# A minibinder for a Pseudomonas DUF6088 family protein

The target is a DUF6088 family protein from Pseudomonas.

Target sequence: MLLGAFIFYIAAVETRFGARKLAPEMIIRSLANVQSELIVATGASVSNKWGLTTQVPVRYVFLTTGRSRVLQVGKTTVSIRHAPRWLMALGATGAGDAIRALDWLGKASVGDAVSKLHKLLPESEWRALVSAHRSLPAWMAKAICARSNCT

Starting binder: SYPIYLALKDLMDYVEREGKVSRRDFQNKVEEVKNKYISPGEIAEFYYYADLAKEFVDQMGLFND

Predicted complex (target, then binder):
Amino acid sequence: MLLGAFIFYIAAVETRFGARKLAPEMIIRSLANVQSELIVATGASVSNKWGLTTQVPVRYVFLTTGRSRVLQVGKTTVSIRHAPRWLMALGATGAGDAIRALDWLGKASVGDAVSKLHKLLPESEWRALVSAHRSLPAWMAKAICARSNCT
Amino acid sequence: SYPIYLALKDLMDYVEREGKVSRRDFQNKVEEVKNKYISPGEIAEFYYYADLAKEFVDQMGLFND
Repeated sequence: MLLGAFIFYIAAVETRFGARKLAPEMIIRSLANVQSELIVATGASVSNKWGLTTQVPVRYVFLTTGRSRVLQVGKTTVSIRHAPRWLMALGATGAGDAIRALDWLGKASVGDAVSKLHKLLPESEWRALVSAHRSLPAWMAKAICARSNCT
Repeated sequence: SYPIYLALKDLMDYVEREGKVSRRDFQNKVEEVKNKYISPGEIAEFYYYADLAKEFVDQMGLFND
């Protein structure tokens, strides 16, 4: 009874999206949702996606608040690595991704990166980043606060 | 795959027997059926369907929290 209704639900979802595709990002999203676990892209991956670097990130590495582990997605190995609390504090948000990108880019690149992020992020995400400045490394907070009043 | 079908069937039969379940109990049952039926090579595909199952149970109003 419930199984039959669920099978129809699956068919409806798969009809809307066509042939199912086991992309690592999709599987990570599903795993995170089922486990109620925060799992996000690395700073390298975010930096590449947003054009903050031309470097190609190490593929199929993700960050979590949970335990480090490895899983197989088809023939691909996916690494999920534990990250410090401050790096994960804003969760799976644009501001959270910005913190991870800035951390990966490092101090030497932070001024240029913050300028680009201010233009890239929606205002609400920029405000969230600014509001979090006290939880960030001093060099990162300084760069953010140079562009917005943090007092 | 047939092991994934059996896992999802066991999961749906559990929810049906309980009538409503907590999200924690649902998560625990998902891990139970994963361990019972799912080989390492199928874990990723299983979690894709387990996420659909969680969404479905939620839409049916079968979570009690």

All structures here are computed, and every statement about binding is a prediction drawn from them, not a measurement.

## Along the binder's third helix

The first mutant has proline in place of the binder's Ala44, and its predicted affinity is essentially unchanged. Alanine rests against the target's Ile27 and Val73, whereas proline finds no lasting partner. The binder shifts, and its Gln27 and Val30 lose contact with the target's Gln35 and Val34. These losses leave the even result unexplained, and the starting design remains the incumbent.

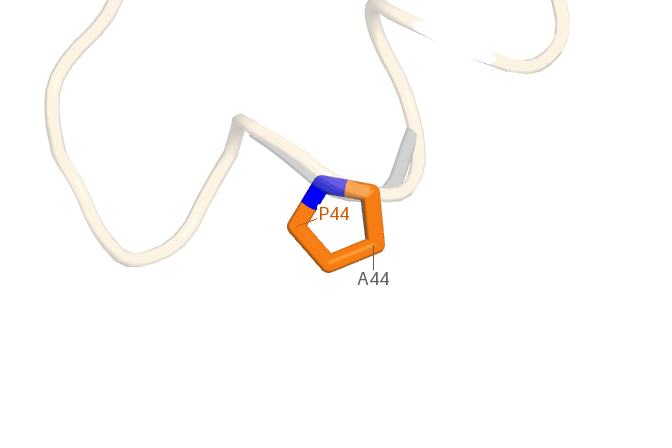
Proline in place of Ala44, with the old binder laid onto the new pose and no target residue near enough to draw; close-ups show old side chains in gray, new ones in orange and target residues in blue. Only one of the repeated predictions is pictured each time, with dashes for its possible hydrogen bonds; the text counts only contacts that most of the models share.

Lysine in place of Glu55, together with isoleucine in place of Phe56, lowers predicted affinity. In the incumbent, Glu55 hydrogen-bonds to the target's Tyr9, and Phe56 lies against the target's Leu2, Ala5, Phe6 and Tyr9. The mutant cannot be placed reliably, so its contacts are unknown. Either the reversed charge or the loss of the ring could be responsible.

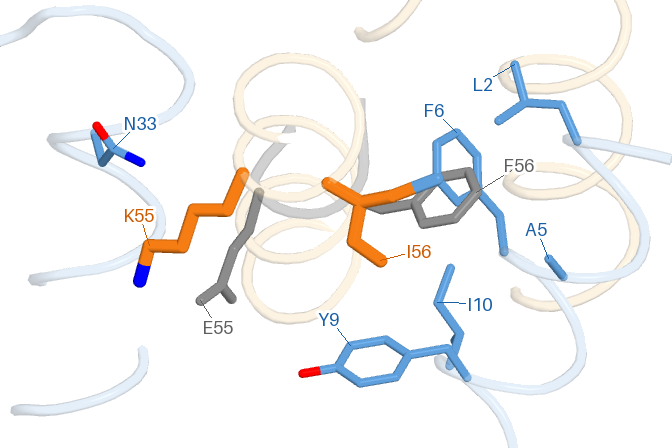
Lysine at 55 and isoleucine at 56, with the target's Leu2, Ala5, Phe6, Tyr9, Ile10 and Asn33.

With tyrosine in place of Phe56 and valine in place of Gln59, predicted affinity is again lower. Gln59 only grazes the target's Tyr9, and this mutant also has no dependable placement. Tyrosine's hydroxyl may suit the largely nonpolar surroundings of position 56 poorly, but its effect cannot be separated from valine's.

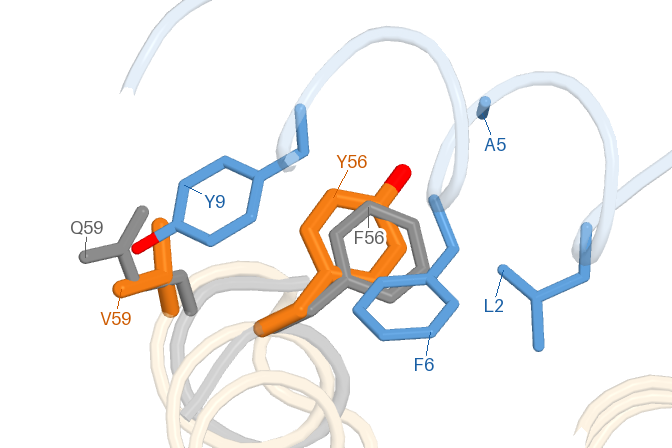
Tyrosine at 56 and valine at 59, with the target's Leu2, Ala5, Phe6 and Tyr9.

Leucine in place of Glu45 and aspartate in place of Ala53 give a mutant with lower predicted affinity. The original residues touch the target's Leu22 and Phe6, respectively, and the new arrangement is uncertain. A carboxylate beside a phenyl ring is a plausible liability, though either change could contribute.

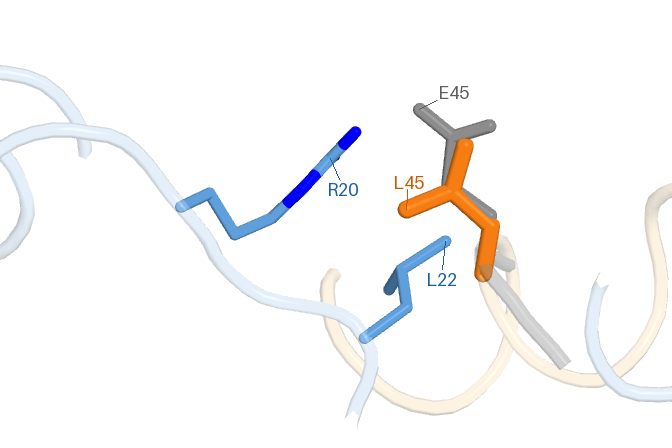
Leucine at 45, with the mutant laid onto the earlier design's pose beside the target's Arg20 and Leu22.

Serine in place of Asp51 makes predicted affinity much higher. Aspartate hydrogen-bonds to the target's Ser30 and touches both it and Val34. Serine still sits against Ser30 but bonds to the target's Asn33, which the binder's Lys54 now also leans on, while the bond from Glu55 to the target's Tyr9 disappears. A small, neutral side chain probably fits here without the cost of partly burying a charge. This mutant becomes the incumbent.

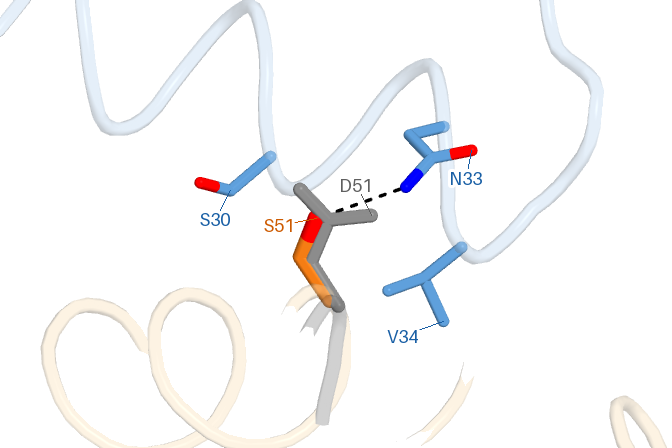
Serine in place of Asp51, with the target's Ser30, Asn33 and Val34.

## The hydrophobic patch around the target's Leu2 and Phe6

Predicted affinity is far lower with asparagine in place of Ala53. Both side chains touch the target's Phe6, but in the mutant the binder's Met12 no longer does. The larger, polar amide probably disturbs the nonpolar packing around that ring, an interpretation that also fits the earlier mutant carrying aspartate here.

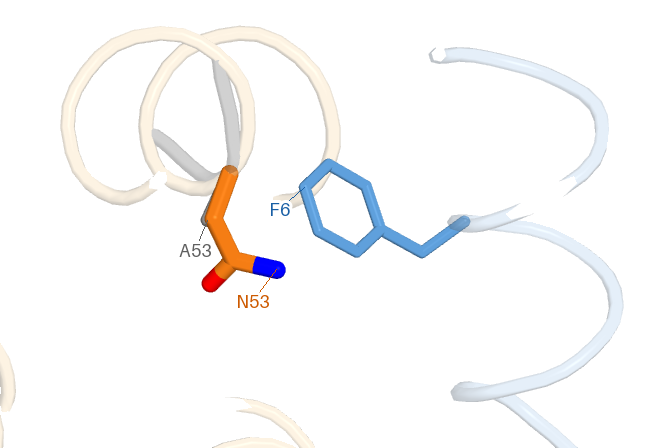
Asparagine in place of Ala53, with the target's Phe6.

Leucine in place of Glu16, on the binder's first helix, lowers predicted affinity. Both residues touch the target's Leu2, but only glutamate hydrogen-bonds to its backbone. Near the start of a helix, backbone NH groups often lack partners, so an acceptor is probably worth more here than added hydrophobicity.

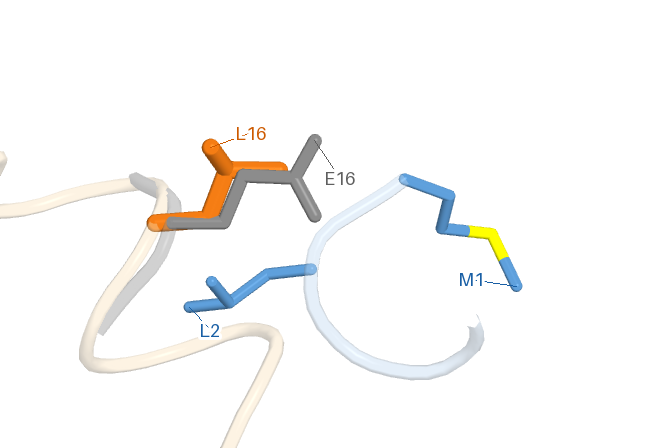
Leucine in place of Glu16, with the target's Met1 and Leu2.

A mutant with lysine in place of Phe56 has much lower predicted affinity. Lysine still reaches the target's Ala5, Phe6 and Tyr9, but not Leu2, and the binder's Tyr5 leaves the target's Leu3. The binder's Ser51 switches its hydrogen bond from the target's Asn33 to Ser30, while its Leu52 and Glu55 gain contacts with the target's Tyr9. These gains do not compensate, which suggests that the patch needs a broad, nonpolar ring.

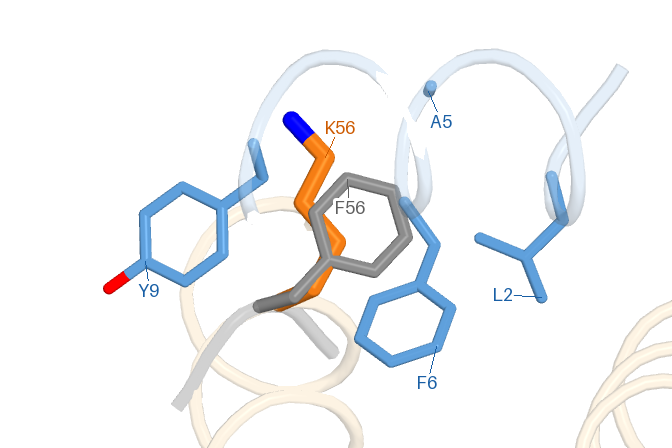
Lysine in place of Phe56, with the target's Leu2, Ala5, Phe6 and Tyr9.

## Around the target's Leu22 to Gln35

Combining arginine in place of Ala44 with phenylalanine in place of Leu62 leaves predicted affinity far lower. Arginine fails to keep alanine's contacts with the target's Ile27 and Val73, while phenylalanine still touches the target's Leu2. The binder moves, its Glu55 and Gln59 bond to the target's Tyr9, and its Gln27 and Val30 disengage. Proline at 44 brings similar losses with no clear penalty, so they are an incomplete explanation, and neither change can be singled out.

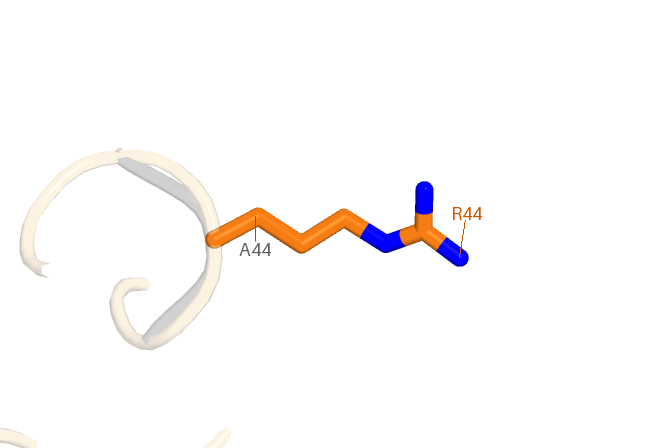
Arginine in place of Ala44, with the old binder laid onto the new pose and no target residue close enough to show.

With isoleucine in place of Glu45, predicted affinity is lower. Both side chains lie against the target's Leu22, so the contacts do not account for the drop. Glutamate's charge may be useful here, since the other mutant with a nonpolar residue at 45 also falls behind, albeit with a second change.

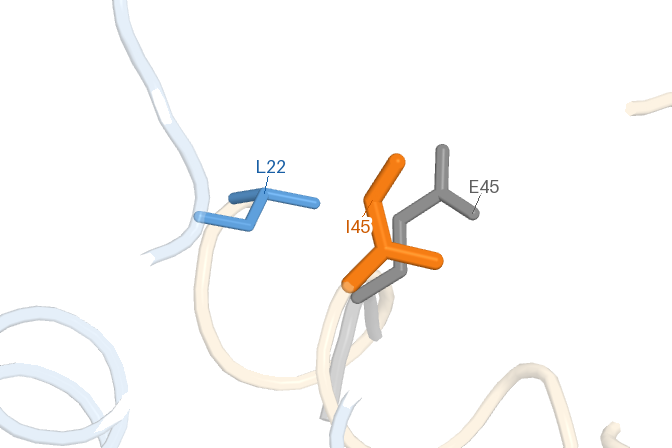
Isoleucine in place of Glu45, with the target's Leu22.

Leucine in place of Ser51 brings a much lower predicted affinity. It only brushes the target's Ser30 and cannot form serine's side-chain bond to Asn33. The binder's Gln27 and Val30 lose the target's Gln35 and Val34, although Glu55 regains its bond to the target's Tyr9. Taken with the aspartate result, this suggests that position 51 needs to be small and polar as well as uncharged.

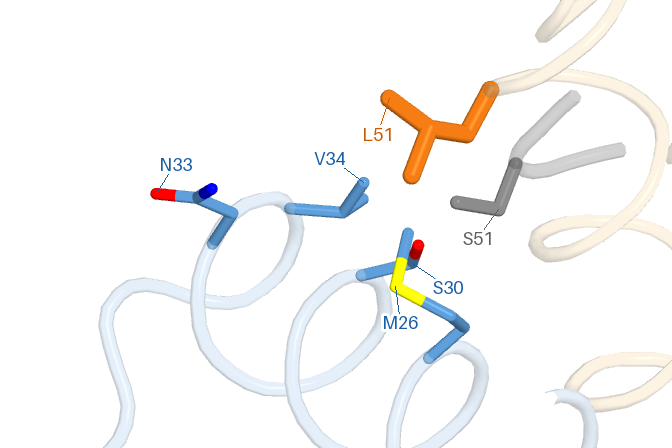
Leucine in place of Ser51, with the target's Met26, Ser30, Asn33 and Val34.

## Edges and center of the interface

Glycine in place of Lys9 leaves predicted affinity about level. Lysine rests on the target's Leu3, which glycine hardly reaches, so this contact appears to contribute little. The incumbent keeps its lysine.

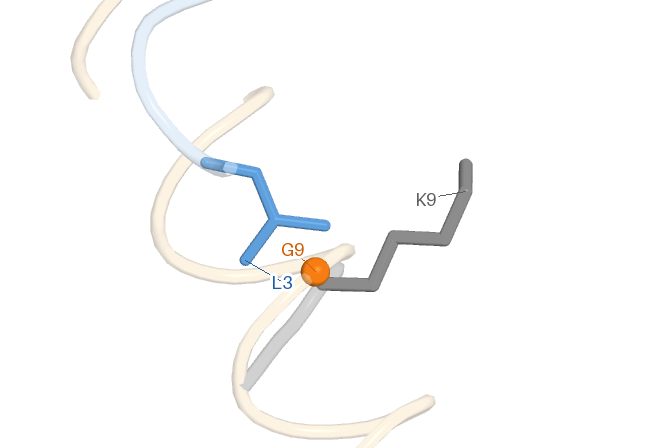
Glycine in place of Lys9, with the target's Leu3.

Predicted affinity is higher with valine in place of Ile38 and proline in place of Gln59. Position 38 lies in a loop and has no persistent target contact with either side chain, and proline gives up glutamine's glancing contact with the target's Tyr9. The gains appear elsewhere: the binder's Tyr49 hydrogen-bonds to the target's Glu14, Leu52 meets the target's Tyr9, and Met60 meets the target's Leu2. Proline might reshape the end of the third helix, but neither change is tested alone. Both pass into the new incumbent.

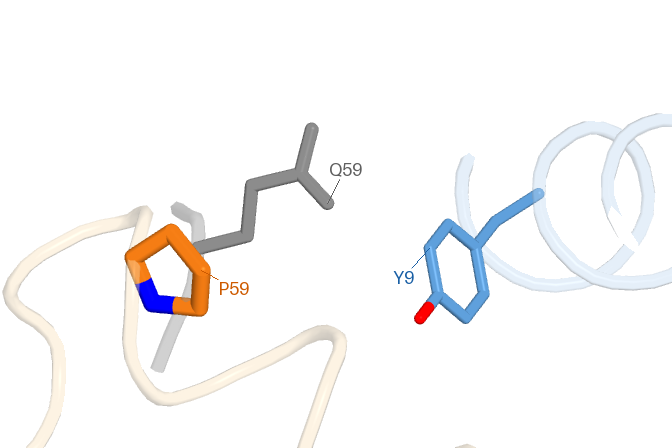
Proline in place of Gln59, with the target's Tyr9.

Asparagine in place of Tyr47 makes predicted affinity much lower. Tyrosine lies across the target's Leu31 and Val34 and hydrogen-bonds to its Gln35, while the mutant has no trustworthy placement. Asparagine can form hydrogen bonds, but it probably lacks the reach and nonpolar surface to do both jobs.

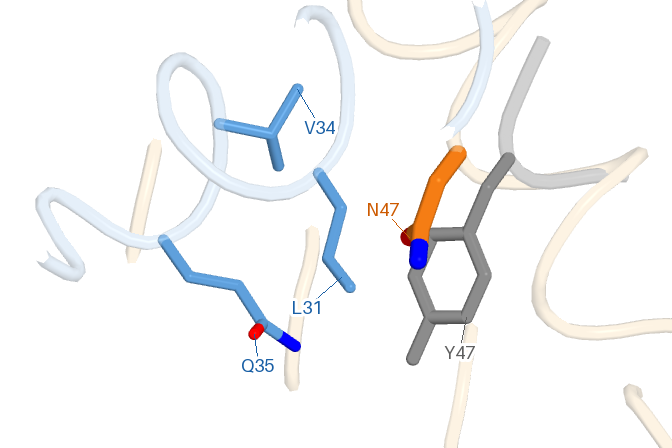
Asparagine in place of Tyr47, with the target's Leu31, Val34 and Gln35.

Aspartate in place of Glu55 yields higher predicted affinity. In the incumbent, Glu55 now hydrogen-bonds to the target's Asn33, and aspartate does the same, so the contacts alone do not explain the gain. The shorter side chain may give up less freedom in making that bond. The change is carried forward.

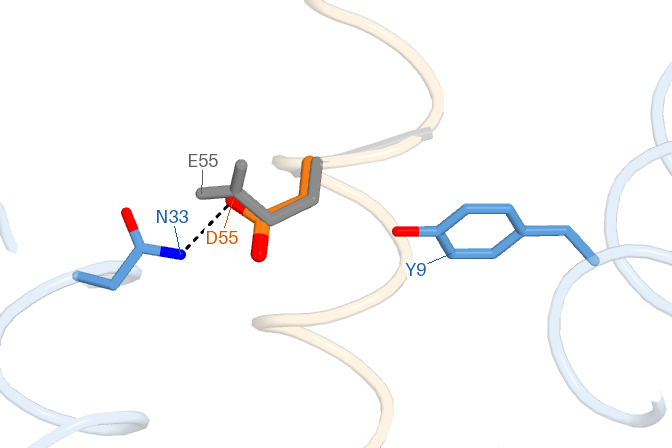
Aspartate in place of Glu55, with the target's Tyr9 and Asn33.

For phenylalanine in place of Met60, predicted affinity is lower. Methionine touches the target's Leu2, but the ring finds no stable contact, and the binder's Leu62 also loses Leu2. The binder's Gln27 gains a bond to the backbone of the target's Val34 but stops resting on Gln35, and the binder's Val30 leaves Val34. A flexible chain seems to fit this edge better than a rigid ring, and methionine stays.

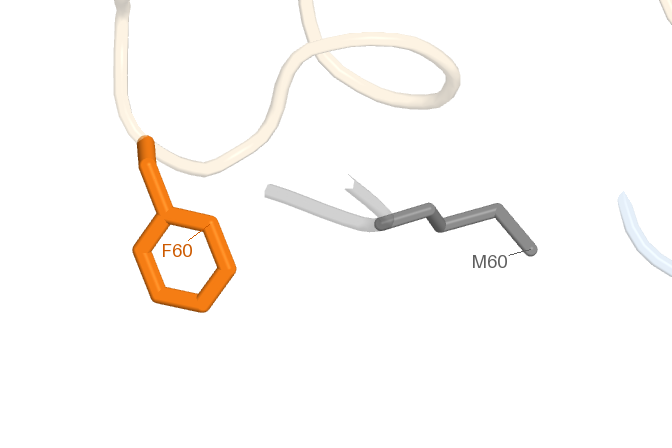
Phenylalanine in place of Met60, with the old binder laid onto the new pose and no target residue within drawing range.

## The complex as a whole

The best design carries valine at 38, serine at 51, aspartate at 55 and proline at 59. Its predicted affinity is much higher than the starting binder's, and its interface is modelled with confidence.

Final binder: SYPIYLALKDLMDYVEREGKVSRRDFQNKVEEVKNKYVSPGEIAEFYYYASLAKDFVDPMGLFND

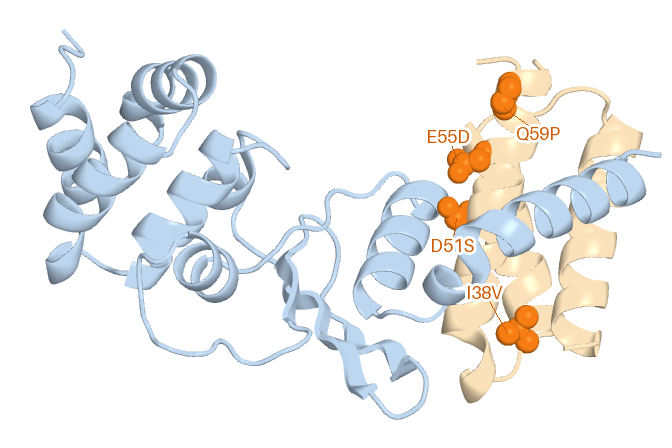
The whole final complex, with the target in pale blue, the binder in pale orange and side chains that differ from the start as orange spheres.

The predictions favor nonpolar cover for the target's Leu2 and Phe6, supplied by the binder's Phe56, a small Ala53 and a flexible Met60, with help from Met12 and Leu52. The binder's Glu16 adds a hydrogen bond to that patch's backbone. Across the target's Leu31, Val34 and Gln35, they favor tyrosine at binder position 47, combining a ring with a hydroxyl. At the target's Asn33, short polar partners do best: serine at 51 and aspartate at 55, alongside the binder's Lys54. Valine at 38 and proline at 59 are supported only as a pair, while the binder's Lys9 and Ala44 tolerate glycine and proline, respectively.

The predictions argue against aspartate or leucine at binder position 51, larger polar residues at 53, lysine at 56, asparagine at 47 and phenylalanine at 60. They also disfavor trading the binder's Glu16 or Glu45 for a branched hydrophobic residue, even though each sits beside a target leucine.